# Fitting a minibinder to the J domain of DnaJ

A histidine sits in a loop at one end of this binding site, followed by a proline and an aspartate. Together they form the signature motif through which J domains stimulate Hsp70 chaperones. Our target is the J domain of the chaperone protein DnaJ from Jannaschia sp., and the design is a helical minibinder of 88 residues.

Target sequence: DYYEVLGVSKGASADEIKKGFRTKAKELHPDRNADNPEAESQFKEANEAYDVLKDADKKAAYDRFG

Starting binder: SNVARLSRIIKSLDRELNRLIKASEEDKSGVEEKIKAVDRLLKKIDYYFEEIERLIPDEMVEEKSKLISDLLDVAAAAYILFFSLKAQ

This is the structural model for those sequences.
Amino acid sequence: DYYEVLGVSKGASADEIKKGFRTKAKELHPDRNADNPEAESQFKEANEAYDVLKDADKKAAYDRFG
Amino acid sequence: SNVARLSRIIKSLDRELNRLIKASEEDKSGVEEKIKAVDRLLKKIDYYFEEIERLIPDEMVEEKSKLISDLLDVAAAAYILFFSLKAQ
């Protein structure tokens, strides 16, 4: 669930989605994750969620079919 | 204006990132120095997220949102490069 990945609600605004992605990126920052082998995959997952949810057309498709 | 100045700074960070990407593709040596350079860039990016919040009023909704979006795009690409370098 892309909304869950970004830590935002399904009703989140575009600004809330951006803030959610920034927060997730900061949590996964290399300085805070030197001993976290999952950080790269977690970042890729967050980036995928952001790519879909930041685009109105992709978000609408995701909300309908995902 | 603060919006114009921050926009130019974000473009400068984007150019710095693109130089690091190109250097990484052209020369596979010096990986640790490249990791340090991307780390410094990520710290600059975090600093300018704070500057956008400090200098751009919430009432300037569209301008602030665009600055944040543009800086987020640079940040995402920088993280991708960072993890790629770490995998080497």

The binder's second and third helices face the target's loop, a nonpolar patch around Phe21 and Phe43, and a basic stretch containing Lys18, Lys19 and Arg22. Every structure and binding effect here is a model's presumably sensible guess, with no measurement behind it. Each mutant changes the binder and is compared with the parent sequence, meaning the best design so far.

## 1. p.Phe83Leu

Phe83, on helix 3, rests against target Ala39, Glu40 and Phe43. Can leucine take its place?

Prediction: The mutant is a far poorer predicted binder, with no reliable placement on the target. Leucine may lack the ring's reach and flat surface.

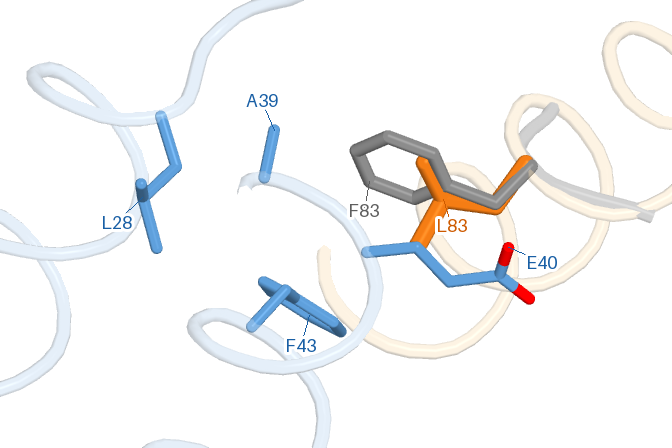
The p.Phe83Leu change, with the old side chain gray, the new one orange, and target Leu28, Ala39, Glu40 and Phe43 blue. Dashes in these pictures mark polar contacts in a single prediction; only those that persist from model to model count as bonds in the text.

## 2. p.Ala76Met

Ala76, on helix 3, touches target Phe21. What does a longer nonpolar side chain do here?

Prediction: Computed binding goes down sharply, and the pose becomes uncertain. There is probably too little room for methionine.

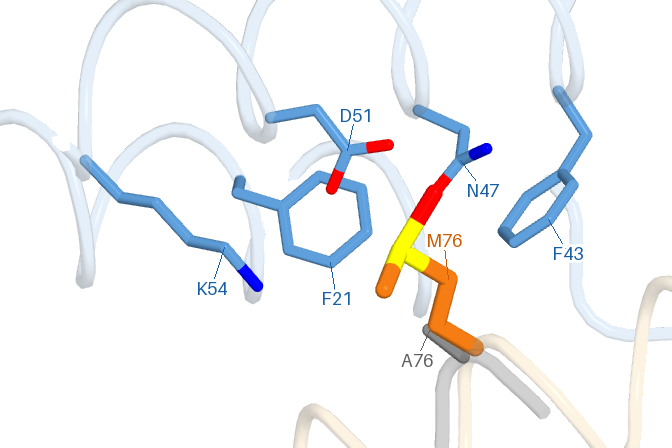
Binder p.Ala76Met near target Phe21, Phe43 and Asn47.

## 3. p.Phe83Val

How does compact, branched valine compare with the Phe83 ring against target Ala39, Glu40 and Phe43?

Prediction: It ranks far worse, and no convincing complex emerges. Valine is shorter than leucine and less suited to helices, and either could contribute.

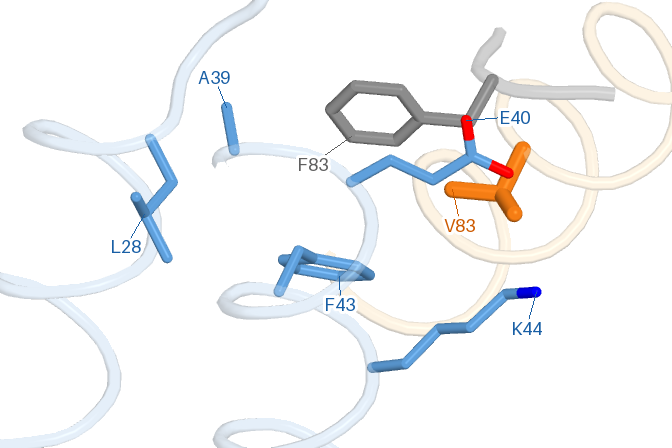
Binder p.Phe83Val near target Ala39, Glu40 and Phe43.

## 4. p.Phe83Arg

Phe83's target neighbours include the acidic Glu40. Does positively charged arginine suit this spot?

Prediction: Predicted binding is much weaker, with no dependable pose. Placing a charge beside target Phe43 may cost more than any attraction to Glu40 repays.

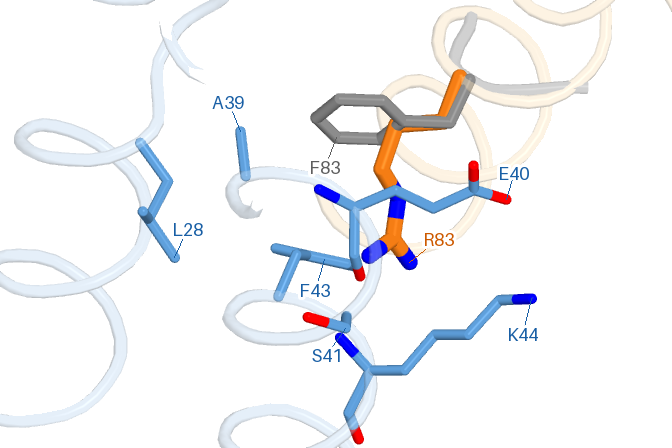
Binder p.Phe83Arg near target Leu28, Glu40 and Phe43.

## 5. p.Arg40Glu

Binder Arg40, on helix 2, makes no lasting contact with the target. Does reversing its charge matter?

Prediction: The ranking is essentially unchanged. Glutamate finds no partner either, which probably explains the indifference. The parent sequence keeps arginine.

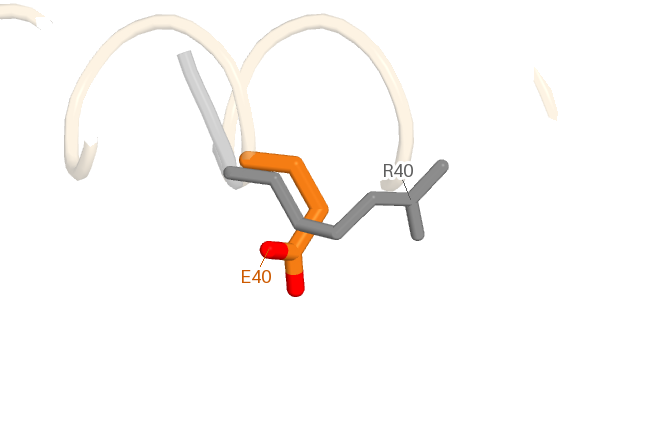
Binder p.Arg40Glu, with no target residue close enough to show.

## 6. p.Ala76Asn

What if polar asparagine replaces Ala76 against target Phe21?

Prediction: This is a much poorer predicted binder, and its position is unresolved. As with methionine, size is a likely problem, perhaps compounded by burying an amide.

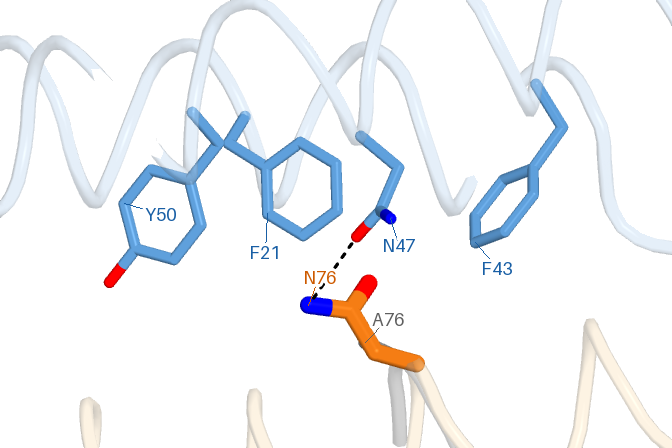
Binder p.Ala76Asn near target Phe21, Asn47 and Tyr50.

## 7. p.Phe82Tyr

Phe82, on helix 3, leans on Pro30 in the target's loop. What does adding a hydroxyl do?

Prediction: Computed binding stays about level, so the parent sequence stands. Tyrosine still meets Pro30, suggesting that either ring serves. Binder Asp46 gains a hydrogen bond to target His29, while binder Glu50 loses its salt bridge to target Arg22.

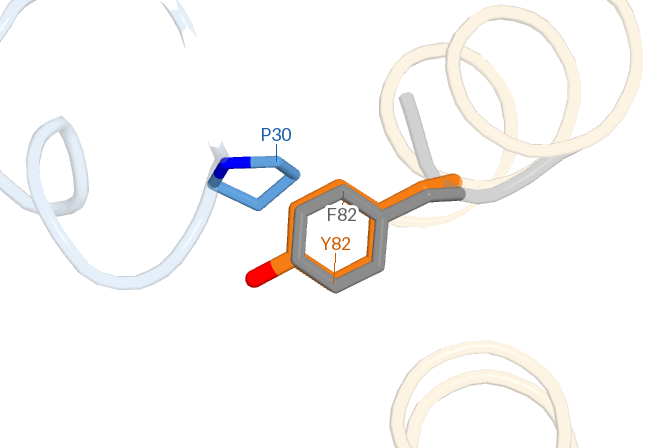
Binder p.Phe82Tyr beside target Pro30.

## 8. p.Asn18Gln

Binder Asn18, on helix 1, has no consistent target contact. Does lengthening it by one carbon register?

Prediction: The mutant ranks better and becomes the parent sequence. Glutamine does not engage the target either, so contacts cannot explain the gain. Its greater preference for helices is one possibility.

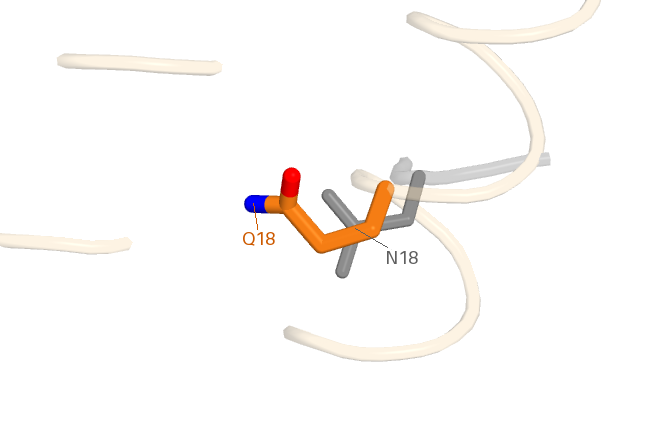
Binder p.Asn18Gln, with no target residue close enough to show.

## 9. p.Phe49Tyr

Phe49, on helix 2, lies against target Arg22. How does tyrosine fare here?

Prediction: Predicted binding is much stronger, and the change joins Gln18 in the parent sequence. Tyr49 only grazes target Lys19 and Arg22, but the binder repositions. Its Asp39 and Ser65 gain hydrogen bonds to target His29 and Asp15 respectively, and its Lys43 forms the salt bridge to target Asp31 also seen at the start. Binder Ser65 lets go of target Lys18, and binder Asp73 of target Lys54. The benefit probably comes from this wider rearrangement.

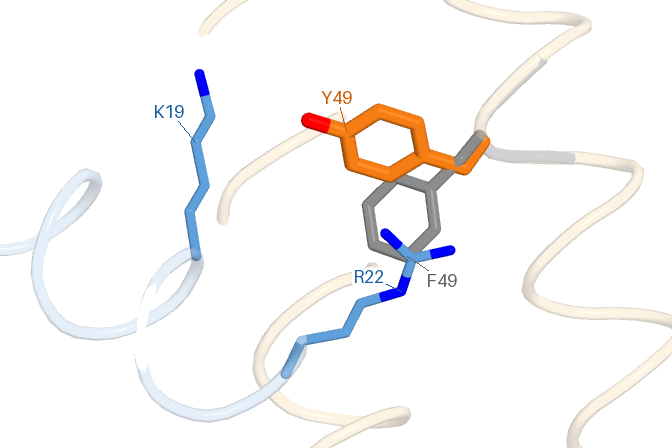
Binder p.Phe49Tyr near target Lys19 and Arg22.

## 10. p.Ile80Met

Ile80, on helix 3, now nestles among target Phe21, Phe43 and Asn47. Does flexible methionine suit that space?

Prediction: Computed binding goes down. In a shifted pose, methionine keeps target Phe43 and reaches Lys44 but leaves Phe21 and Asn47. Isoleucine's branched shape seems to fill the patch better.

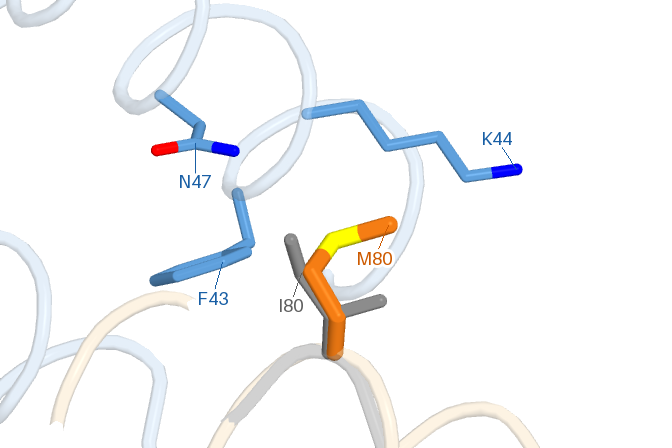
Binder p.Ile80Met near target Phe43, Lys44 and Asn47.

## 11. p.Lys43Asn

Binder Lys43, on helix 2, forms a salt bridge with target Asp31. What happens with a short, neutral amide?

Prediction: The mutant is a poorer predicted binder. Asparagine has no stable target contact, presumably lacking both the reach and the charge to hold Asp31.

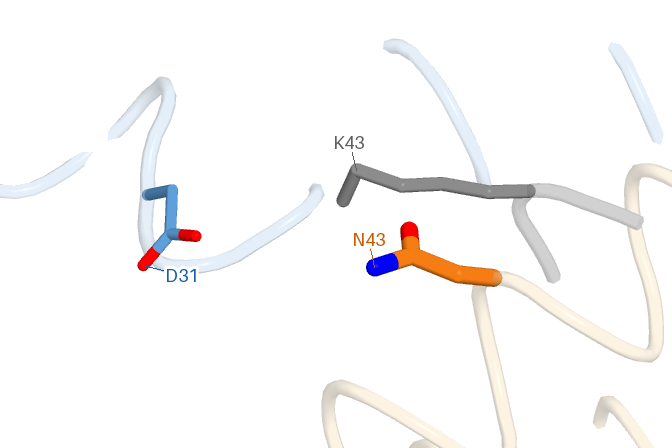
Binder p.Lys43Asn near target Asp31.

## 12. p.Tyr79Leu

Tyr79, on helix 3, covers target Ala25, Lys26 and Phe43. Can leucine do this job?

Prediction: It ranks far worse. Leucine retains Ala25 and Phe43 but loses Lys26, and the binder moves, trading away hydrogen bonds made by its Asp39, Ser65 and Ser69 for other contacts. The larger tyrosine may help set the pose.

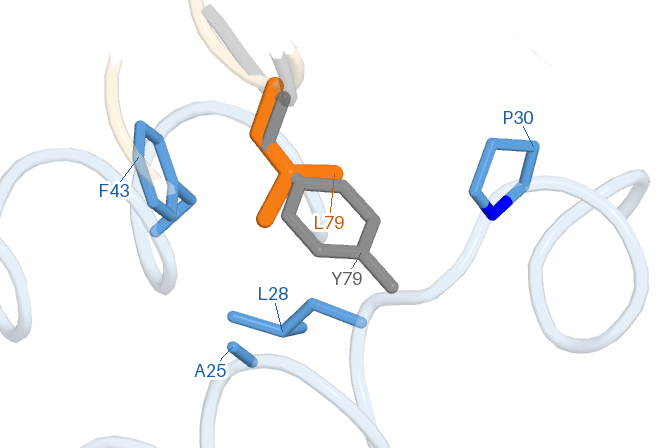
Binder p.Tyr79Leu near target Ala25, Pro30 and Phe43.

## 13. p.Asp39Glu

Binder Asp39, on helix 2, hydrogen-bonds to target His29 but sits near the negative charge of target Asp31. What does a longer acid do?

Prediction: Predicted binding is weaker. Glutamate only brushes His29, and binder Lys43 loses its bridge to Asp31. The extra length probably misplaces the carboxylate.

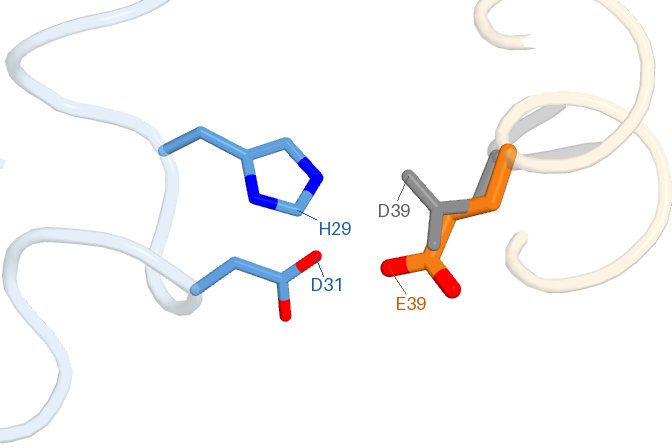
Binder p.Asp39Glu near target His29 and Asp31.

## 14. p.Tyr79Phe

What if Tyr79, lying against target Ala25, Lys26 and Phe43, keeps its ring and sheds only the hydroxyl?

Prediction: Computed binding goes down steeply. The pose alters, and the ring exchanges target Lys26 for His29 and Pro30. The same binder hydrogen bonds disappear as with leucine. The hydroxyl therefore seems to matter for positioning, although it shows no hydrogen bond to the target in the parent sequence.

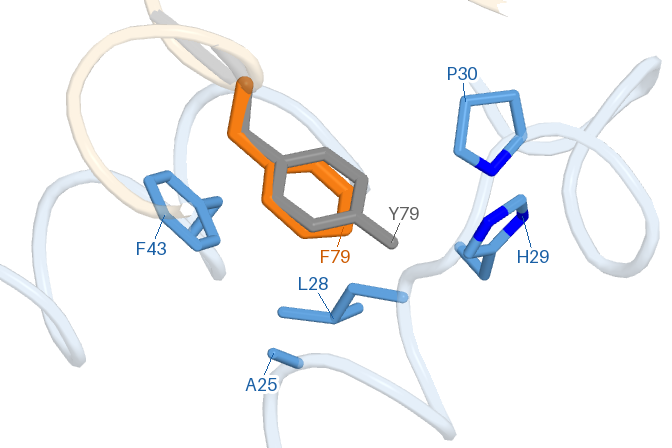
Binder p.Tyr79Phe near target Ala25, His29, Pro30 and Phe43.

## 15. p.Phe83Tyr

Phe83 now sits against target Leu28 and Phe43. How does a ring with a polar tip compare?

Prediction: Predicted binding is far weaker. Tyrosine hydrogen-bonds to the target's Leu28 backbone and touches Pro30, Ala39, Glu40 and Phe43. Other contacts reshuffle, with binder Lys43, Ser65 and Ser69 losing their links to target Asp31, Asp15 and Lys18 respectively. Accommodating the hydroxyl may cost more than its bond returns.

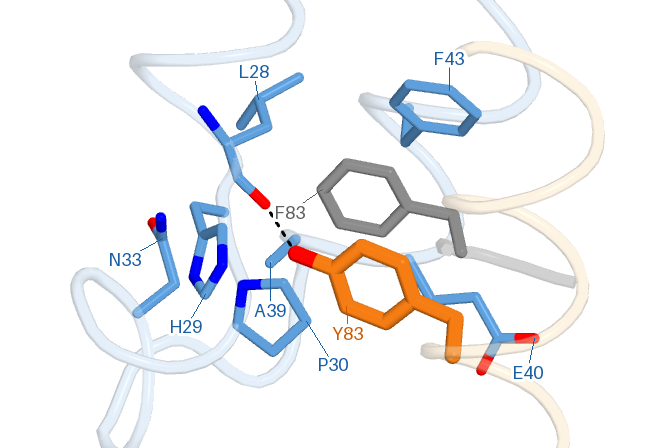
Binder p.Phe83Tyr near target Leu28, Pro30 and Phe43.

## 16. p.Asp73Gln

Asp73, on helix 3, now forms a salt bridge with target Lys18. Is neutral glutamine a match for it?

Prediction: The mutant ranks worse. Glutamine finds no regular partner, the binder shifts, and its Ser69 also releases Lys18. The negative charge probably helps anchor this part of the helix.

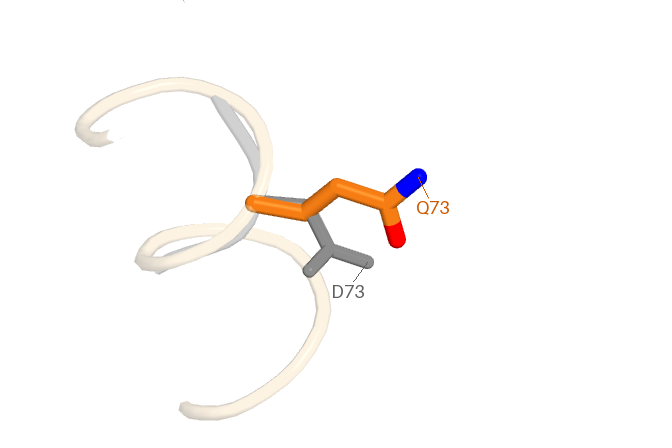
Binder p.Asp73Gln, with no target residue close enough to show.

## 17. p.Asp39Tyr

Binder Asp39 bonds to target His29 while facing the like charge of target Asp31. What does an uncharged aromatic residue bring?

Prediction: It gives a poorer predicted binder. Tyrosine lies on target Pro30 and Asp31 and hydrogen-bonds to the latter, but the binder moves and loses contacts with target Asp15, Lys18 and Lys19. Like glutamate, it may be too large to preserve the fit.

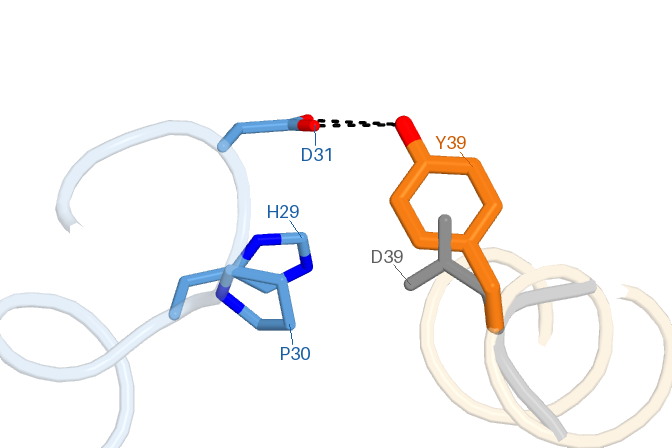
Binder p.Asp39Tyr near target His29, Pro30 and Asp31.

## What this target wants from a binder

The best design carries p.Asn18Gln/p.Phe49Tyr. It ranks far better than the start, and its interface is predicted with confidence.

Final binder: SNVARLSRIIKSLDRELQRLIKASEEDKSGVEEKIKAVDRLLKKIDYYYEEIERLIPDEMVEEKSKLISDLLDVAAAAYILFFSLKAQ

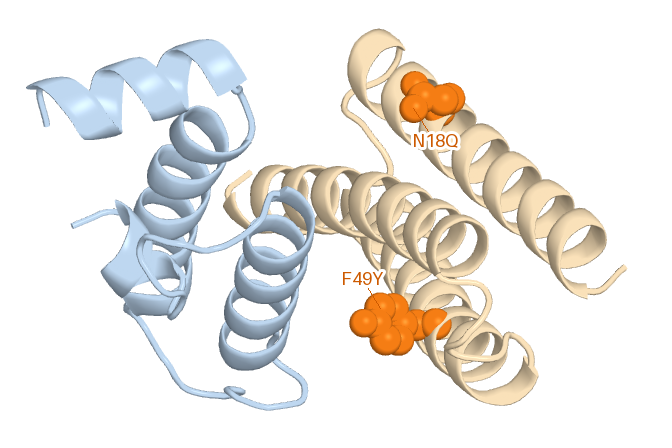
The final complex, with the target pale blue, the binder pale orange and the changed side chains as orange spheres.

The predictions favor a closely fitted face on binder helix 3: small Ala76 against target Phe21 and Tyr50, branched Ile80 against target Phe21 and Phe43, Tyr79 across target Ala25, Lys26 and Phe43, and Phe83 beside target Leu28 and Phe43. Similar rings need separate judgment at each binder position. Tyrosine is preferred at 49 and 79, phenylalanine at 83, and either serves at 82.

Around that core, they favor polar side chains of matching length and charge. Binder Asp39 and Lys43 hold His29 and Asp31 in the target's loop, and binder Asp73 pairs with target Lys18. The final model also joins binder Asp46 to target Arg22, the binder's Ser65 and Ser69 to target Asp15, and binder Leu72 to the basic stretch, though no mutant tests these.

The predictions argue against enlarging binder positions 39 and 76, replacing the charged residues at 43 and 73 with amides, putting methionine at 80, or giving up the rings at 79 and 83. They favor judging each change across the whole interface, since a new local hydrogen bond can come with losses elsewhere.